# Redesigning a helical minibinder against a DUF3019 domain-containing protein

## Starting design

The target was a DUF3019 domain-containing protein from Psychrosphaera, and the sequence shown may be one domain of it. The binder was a 64-residue helical minibinder. The structures and effects reported here are all computed, expected from a structure prediction model rather than measured, and real binding may differ.

Target sequence: MLFFKMITSFHSFGLIRRILFVFSTLCCVNSYAAEQQTTEDIFFKLKPHKCVSLHEGQQCFTKVKISWQTNIISDYCLYSSQQRPALYCWKNTQQGNIEHELNTNADVQFVLKQSPNIVISESILKVSWVYKKKQKSRLSWRLF

Starting binder sequence: MSEEIAKLFREIVEAAKKAGPGNKKEVIKRLEKLFEELDKRIKDPKDRRELKFIYNSALIELLQ

Computed backbone of the complex, before any changes:
Amino acid sequence: MLFFKMITSFHSFGLIRRILFVFSTLCCVNSYAAEQQTTEDIFFKLKPHKCVSLHEGQQCFTKVKISWQTNIISDYCLYSSQQRPALYCWKNTQQGNIEHELNTNADVQFVLKQSPNIVISESILKVSWVYKKKQKSRLSWRLF
Amino acid sequence: MSEEIAKLFREIVEAAKKAGPGNKKEVIKRLEKLFEELDKRIKDPKDRRELKFIYNSALIELLQ
């Protein structure tokens, strides 16, 4: 009967339309997360990035967690401005982390270098004091 | 020993965070007093070194 042919034809159109929606959804997967990991995963972090003491010139003690990641597997060394030898070196990797005990009364620069001597990243641990020596003019005393 | 010391400083900092920003000067005085009392009592060089790290860490946490 003609009526049954129309019903089966309508169901076939419904199925085709659902298949096309599934294909459209699958095509949206082309913007997959793989794009984000290489660029957003590049970092060089100090935690903390600041050390605080009370009085100007005081030594400041902090355990700094240093973490880094690049997009190139290579050899890397981490340097501190407090010493000439590297703090740590990693071989055949694109990431690393280390905890470093720091005692300083001045800002400390950390530098990540790729072998042999290419600077990849730099960061500064800032030292600050709650009570800074106030800069004030004493020149007025000289009038007496 | 160092875990107990760290707890003392952390409790002061956490209480100060809950009380709001208007009392940081008084909290700093409390931290300094606690440090001075412990510095007088602790003799072991390793424990004295750890006290310094705990103290500066508390100041960092308070002033962030």

The binder sat against target strands containing K50 to S53, C60 to K63 and E101 to N103, with nearby loops adding L54, Q59, V130 and Y131. Most contacts came from binder helix 3. There, F53 lay against the target's F61, T62, K63 and E101, while N56 hydrogen-bonded to the backbone of V52 and F61 and to S53. L59 and I60 covered the strand around V52. R49 paired with the target's E101 and E50 with its K63, although E50 also lay near the like-charged E101. From helix 2, I28 and E32 reached the target's L54.

## F to I at position 53

It was F to I at position 53 that was evaluated, and the resulting mutant was predicted to be a far tighter binder than the starting design. F53, in the middle of helix 3, had touched the target's F61, T62, K63 and E101. I53 kept all of these except K63. Fewer contacts do not explain a gain; a smaller aliphatic side chain may simply have fitted this mixed surface better. The change was carried forward.

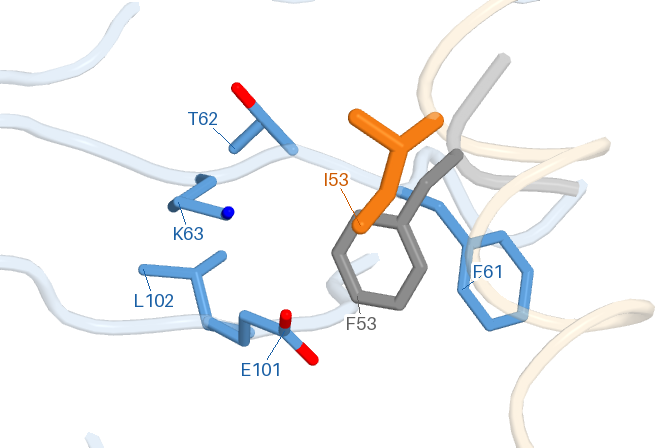
F to I at position 53, with the old side chain in gray, the new one in orange and the target's F61, T62, K63, E101 and L102 in blue. Here and below, any dashes link polar atoms that lie close in one sampled model; the description keeps to bonds found in a majority of the models.

## I to G at position 28

In this mutant, I to G at position 28 greatly reduced predicted binding. I28, on helix 2, had made only light contact with the target's L54, V130 and Y131. G28 still grazed L54 and Y131, and binder residue K25 gained a backbone hydrogen bond to Y131, but I53 lost its contacts with T62 and E101. Glycine removes the hydrophobic side chain and tends to loosen a helix, which may explain the broader shift. The best design so far kept I28.

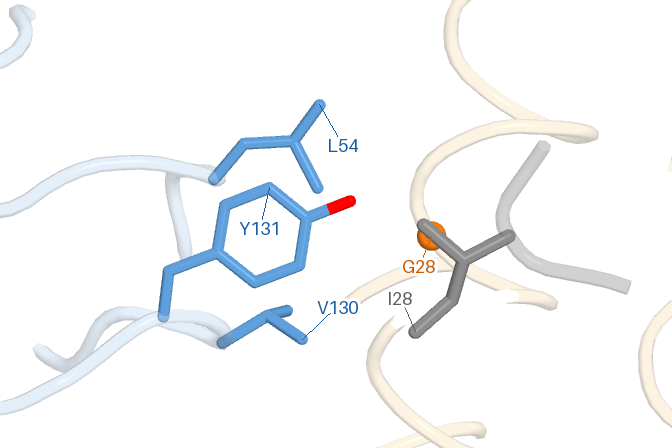
I to G at position 28, with the target's L54, V130 and Y131.

## N to Y at position 56

What happened to predicted binding with N to Y at position 56 was that it went down sharply. N56, on helix 3, had hydrogen-bonded through its side chain to the backbone of the target's V52 and F61 while lying against V52 and C60. With Y56, the model no longer placed the binder with confidence, so no replacement contacts can be read. Tyrosine's bulk was probably too great for a space filled by a small amide. N56 was retained.

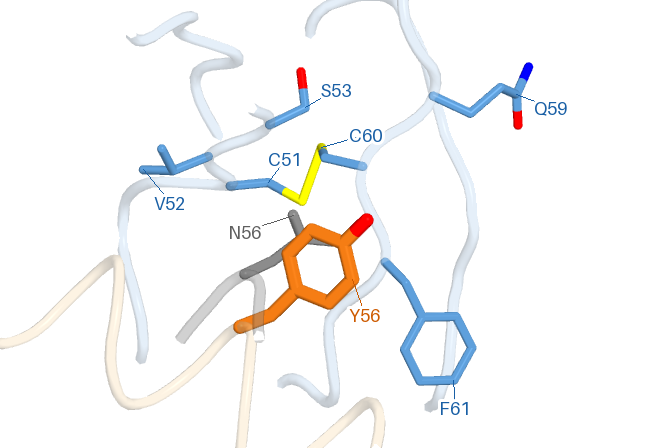
N to Y at position 56, with the target's C51, V52, S53, Q59, C60 and F61.

## K to M at position 52 and Y to F at position 55

Predicted binding with K to M at position 52 and Y to F at position 55 held about level. Both residues are on helix 3. M52 stayed against the target's F61, as K52 had, while F55 made firmer contact with L54 than Y55 did. Since the changes were made together, an effect of one could have masked an effect of the other. Neither was carried forward.

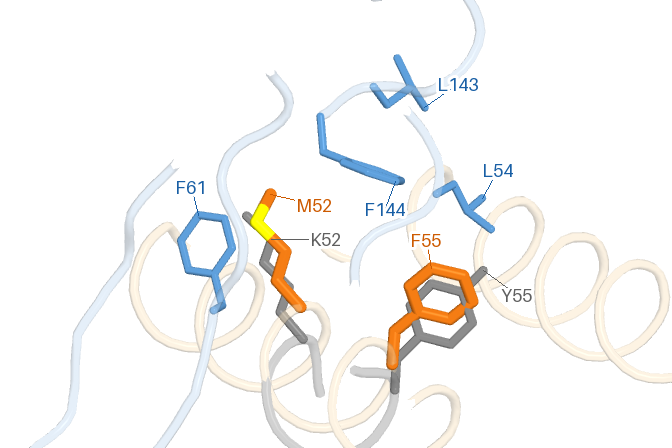
K to M at position 52 and Y to F at position 55, with the target's L54, F61, L143 and F144.

## R to H at position 49

Introducing R to H at position 49 into the binder greatly lowered its predicted affinity for the target. R49, near the start of helix 3, had rested on the target's F61 and formed a salt bridge with E101. H49 kept the F61 contact but lost the salt bridge. Histidine is shorter and carries less positive charge, which may have contributed, though the contacts alone do not account for so large a drop. The best design so far was unchanged.

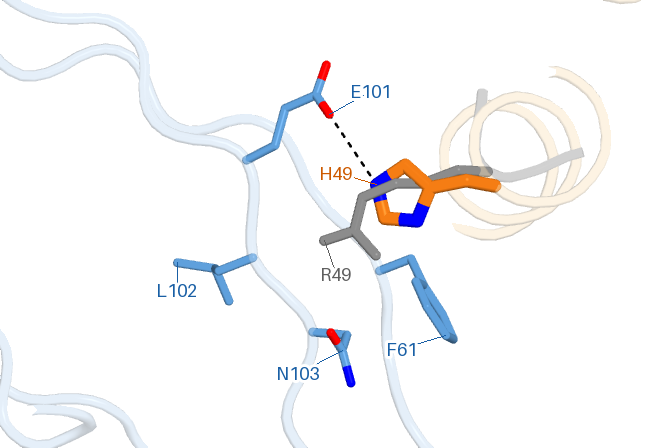
R to H at position 49, with the target's F61, E101, L102 and N103.

## N to Q at position 56

Mutant with N to Q at position 56: a far weaker predicted hit than the best design so far. Q56 kept a side-chain hydrogen bond to the backbone of the target's V52 but lost the one to F61, and its packing moved from C60 towards C51. Nearby, I53 let go of T62, and L59 of V52 and S53. Glutamine has the same amide on a longer side chain, so the extra length probably disturbed the fit. N56 stayed.

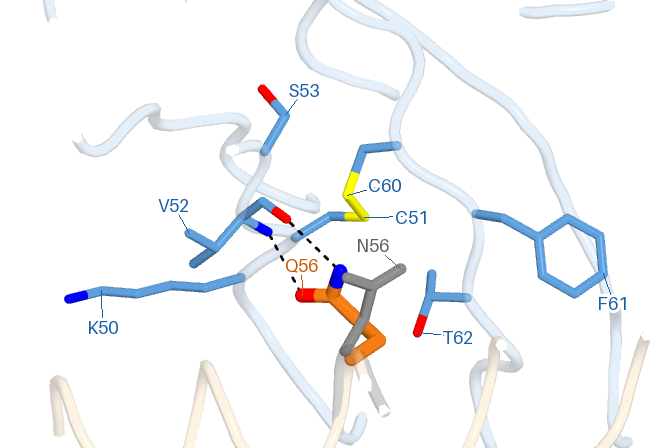
N to Q at position 56, with the target's K50, C51, V52, S53, C60, F61 and T62.

## E to N at position 32

It was E to N at position 32 that was evaluated, and the resulting mutant was predicted to bind about as tightly as the best design so far. E32, on helix 2, lay against the target's L54, and N32 did the same. The negative charge therefore appeared dispensable, as might be expected beside an uncharged leucine. The change was not adopted.

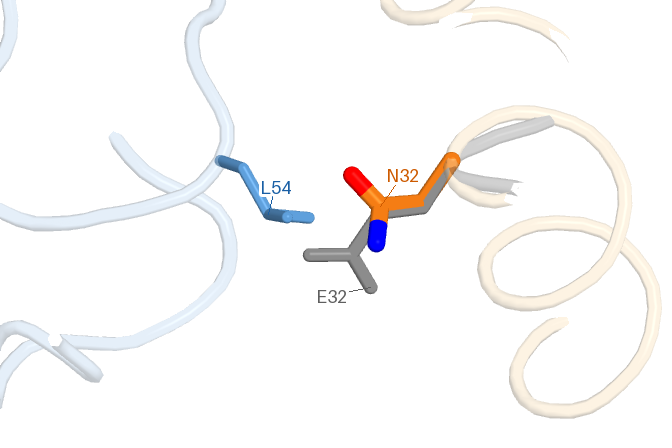
E to N at position 32, with the old binder laid onto the new pose and the target's L54 shown.

## Y to F at position 55

In this mutant, Y to F at position 55, now made alone, boosted predicted binding. Y55 had made slight contact with the target's L54; F55 lay firmly against it. Losing the polar hydroxyl probably suited this hydrophobic neighbor. Binder residues F35 and K52 also gained contact with the target's F144. Given this gain, the change at position 52 may have offset it in the earlier double mutant. F55 joined I53 in the best design so far.

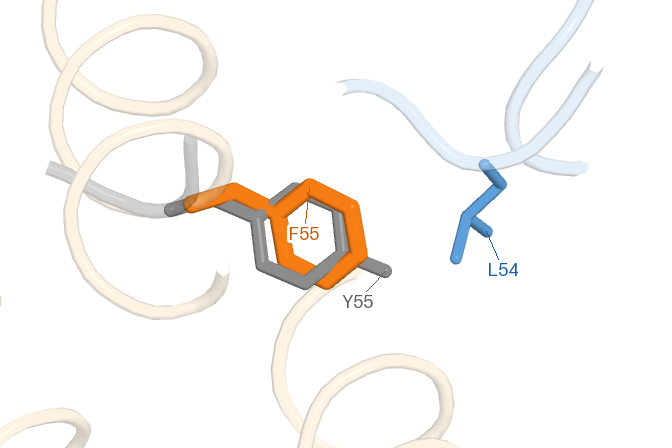
Y to F at position 55, with the target's L54.

## F to I at position 35

What happened to predicted binding with F to I at position 35 was that it went down. F35, on helix 2, had packed against the target's F144, whereas I35 held no steady contact. E32 gained a hydrogen bond to Y131, and I60 gained contacts with P48 and K50, but these did not compensate. Losing an aromatic side chain beside another aromatic residue may have contributed. F35 was kept.

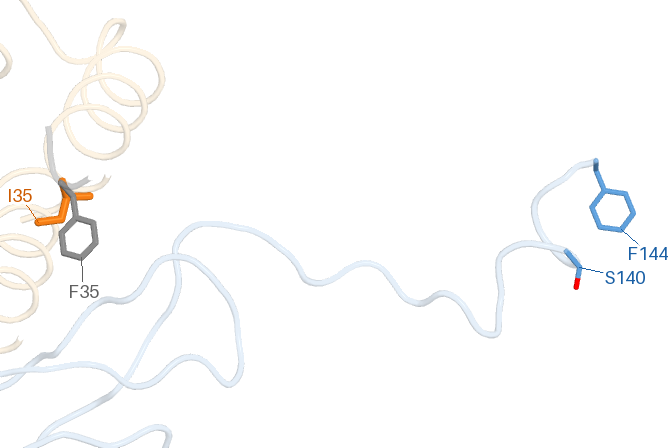
F to I at position 35, with the target's S140 and F144.

## R to L at position 49

Predicted binding with R to L at position 49 worsened. In the best design so far, R49 touched the target's F61, formed a salt bridge with E101 and hydrogen-bonded to N103. L49 kept only the F61 contact, although I60 newly reached P48. Leucine can offer hydrophobic contact but no polar partner for E101 or N103, a possible part of the loss. R49 remained.

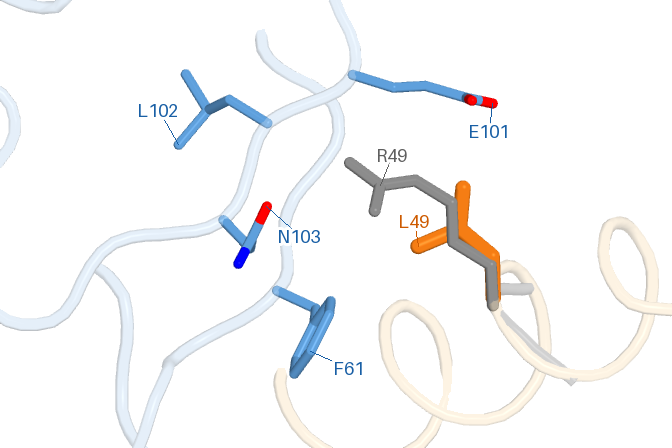
R to L at position 49, with the target's F61, E101, L102 and N103.

## E to K at position 32 and N to Q at position 56

Introducing E to K at position 32 and N to Q at position 56 into the binder greatly lowered its predicted affinity for the target. K32 still lay against the target's L54. Q56 again lost its hydrogen bond to the backbone of F61 while keeping the one to V52. Q56 had been unfavorable alone, so it probably contributed here, but the effect of K32 cannot be separated. Neither change was kept.

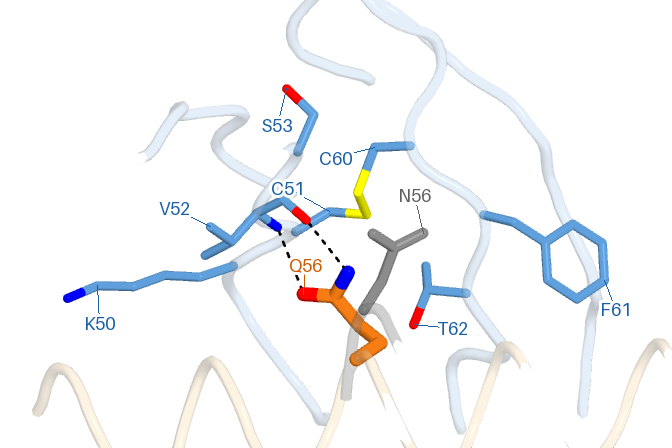
N to Q at position 56 in the double mutant, with the target's K50, C51, V52, S53, C60, F61 and T62.

## E to Q at position 32

Mutant with E to Q at position 32: a predicted hit comparable to the best design so far. Q32 kept the contact with the target's L54. F35 and K52 lost theirs with F144, while N56 gained one with V52. As with N32, an uncharged polar side chain was tolerated. E32 nonetheless stayed in the best design so far.

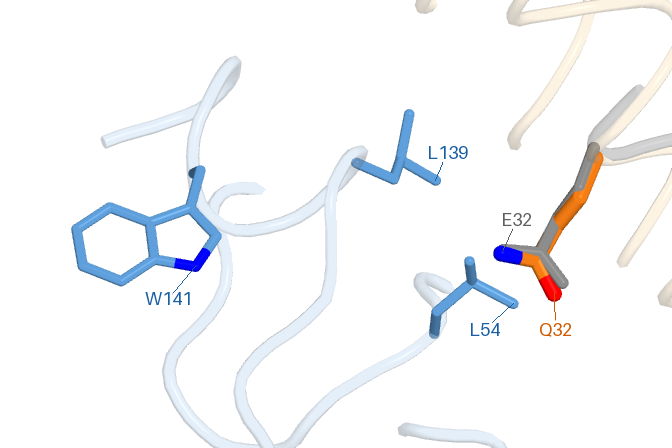
E to Q at position 32, with the target's L54, L139 and W141.

## R to E at position 49 and K to D at position 52

It was R to E at position 49 together with K to D at position 52 that was evaluated, and the resulting mutant was predicted to be a far looser binder than the best design so far. R49 had paired with the target's E101, and K52 had packed on F61 and F144 and hydrogen-bonded to the backbone of F144. The mutant had no confidently placed interface. Two acidic side chains near E101 probably introduced repulsion, but their separate effects are unknown. Both original residues were retained.

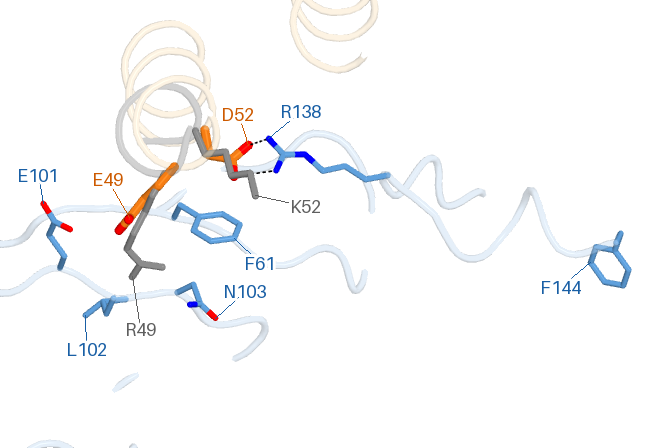
R to E at position 49 and K to D at position 52, with the target's F61, E101, L102, N103, R138 and F144.

## E to L at position 32

In this mutant, E to L at position 32 greatly reduced predicted binding. L32 still touched the target's L54, while F35 and K52 lost contact with F144. Those same losses accompanied Q32 without a penalty, so the contacts do not explain the drop. The shared feature of the tolerated side chains was polarity, which may matter here. E32 stayed.

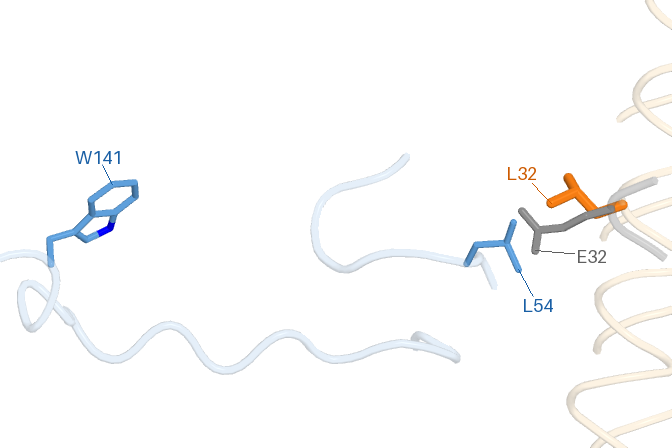
E to L at position 32, with the target's L54 and W141.

## R to T at position 49

What happened to predicted binding with R to T at position 49 was that it stayed about level. T49 kept the contact with the target's F61 but lost the salt bridge with E101 and the hydrogen bond to N103, just as L49 had. Losing those polar contacts therefore cannot by itself explain the poorer results with histidine and leucine. Threonine's small, polar side chain may be easier to accommodate. R49 was kept.

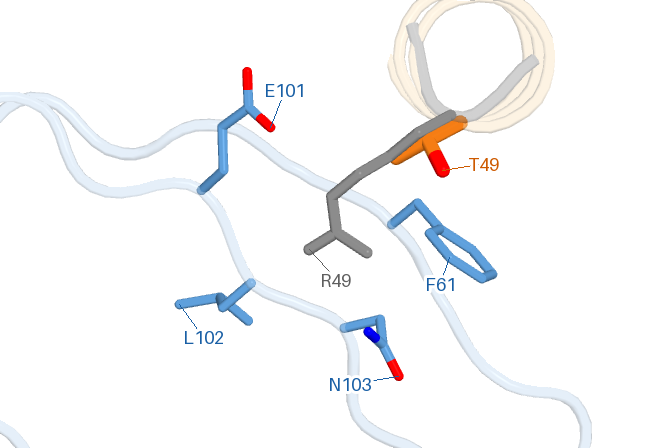
R to T at position 49, with the target's F61, E101, L102 and N103.

## E to K at position 36 and I to T at position 60

Predicted binding with E to K at position 36 and I to T at position 60 improved. Position 36, on helix 2, had no steady target contact before or after. On helix 3, I60 had packed on the target's C51 and V52; T60 packed on K50 and V52, and its side chain hydrogen-bonded to the backbone of V52. That bond may have helped, but the two changes were not tested apart. Both were carried forward, even though F35 and K52 lost contact with F144.

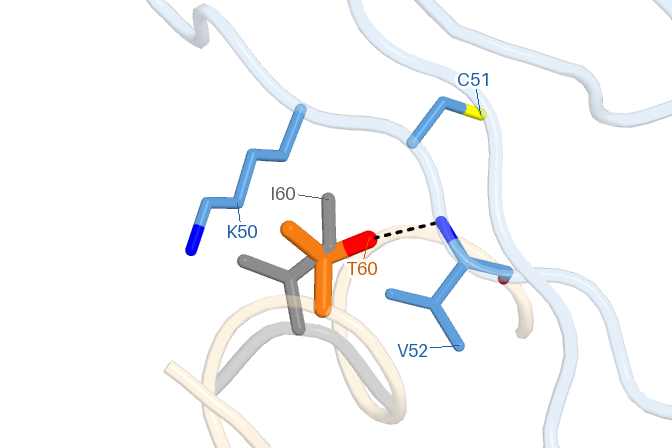
I to T at position 60 in the double mutant, with the target's K50, C51 and V52.

## T to V at position 60

Introducing T to V at position 60 into the binder kept its predicted affinity for the target about the same. V60 lost the side-chain hydrogen bond to the backbone of the target's V52 but gained contact with C51 while still touching K50 and V52. The similarly sized hydrophobic side chain may have made up for the lost polar contact. T60 was retained.

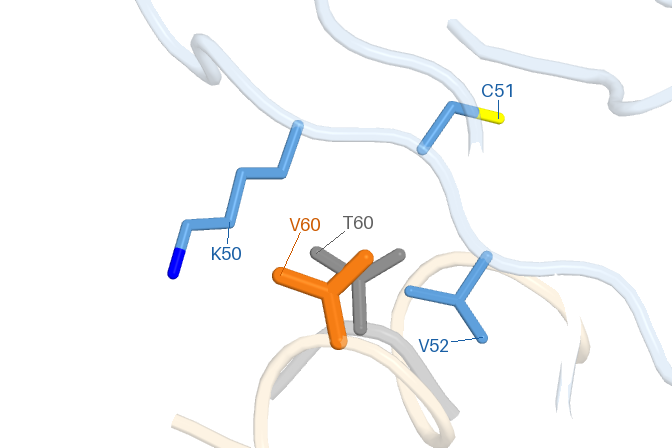
T to V at position 60, with the target's K50, C51 and V52.

## Final design

The overall best design was the mutant carrying I53, F55, K36 and T60, predicted to be far stronger than the starting binder.

Final binder sequence: MSEEIAKLFREIVEAAKKAGPGNKKEVIKRLEKLFKELDKRIKDPKDRRELKIIFNSALTELLQ

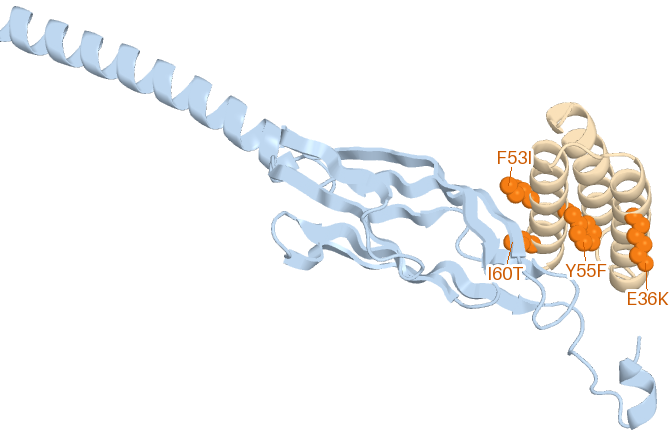
The whole final complex, with the target in pale blue, the binder in pale orange and the side chains that differ from the start as orange spheres.

## What this target wants from a binder

The predictions favor a helix laid across the target's V52 and F61 strands, with asparagine at position 56. Its side chain reached the backbone of both residues, and neither glutamine nor tyrosine was an adequate substitute. Beside it, position 53 favored isoleucine over phenylalanine against F61, T62 and E101. Position 55 favored phenylalanine over tyrosine against L54.

Position 60 accepted threonine or valine near V52. Threonine arrived together with lysine at position 36, so the credit for that gain remains unresolved. L59 covered V52, S53 and L54 in the final model but was never varied.

At the edges, position 28 favored isoleucine over glycine, and position 35 favored phenylalanine over isoleucine, although the latter's contact with F144 was not constant. Position 32 tolerated glutamate, asparagine or glutamine beside L54, but not leucine. Position 49 accepted arginine or threonine near E101, while histidine and leucine fared worse; the salt bridge alone does not explain that pattern.

The predictions advise against enlarging the side chain at position 56, removing the one at position 28, or placing acids at positions 49 and 52 together.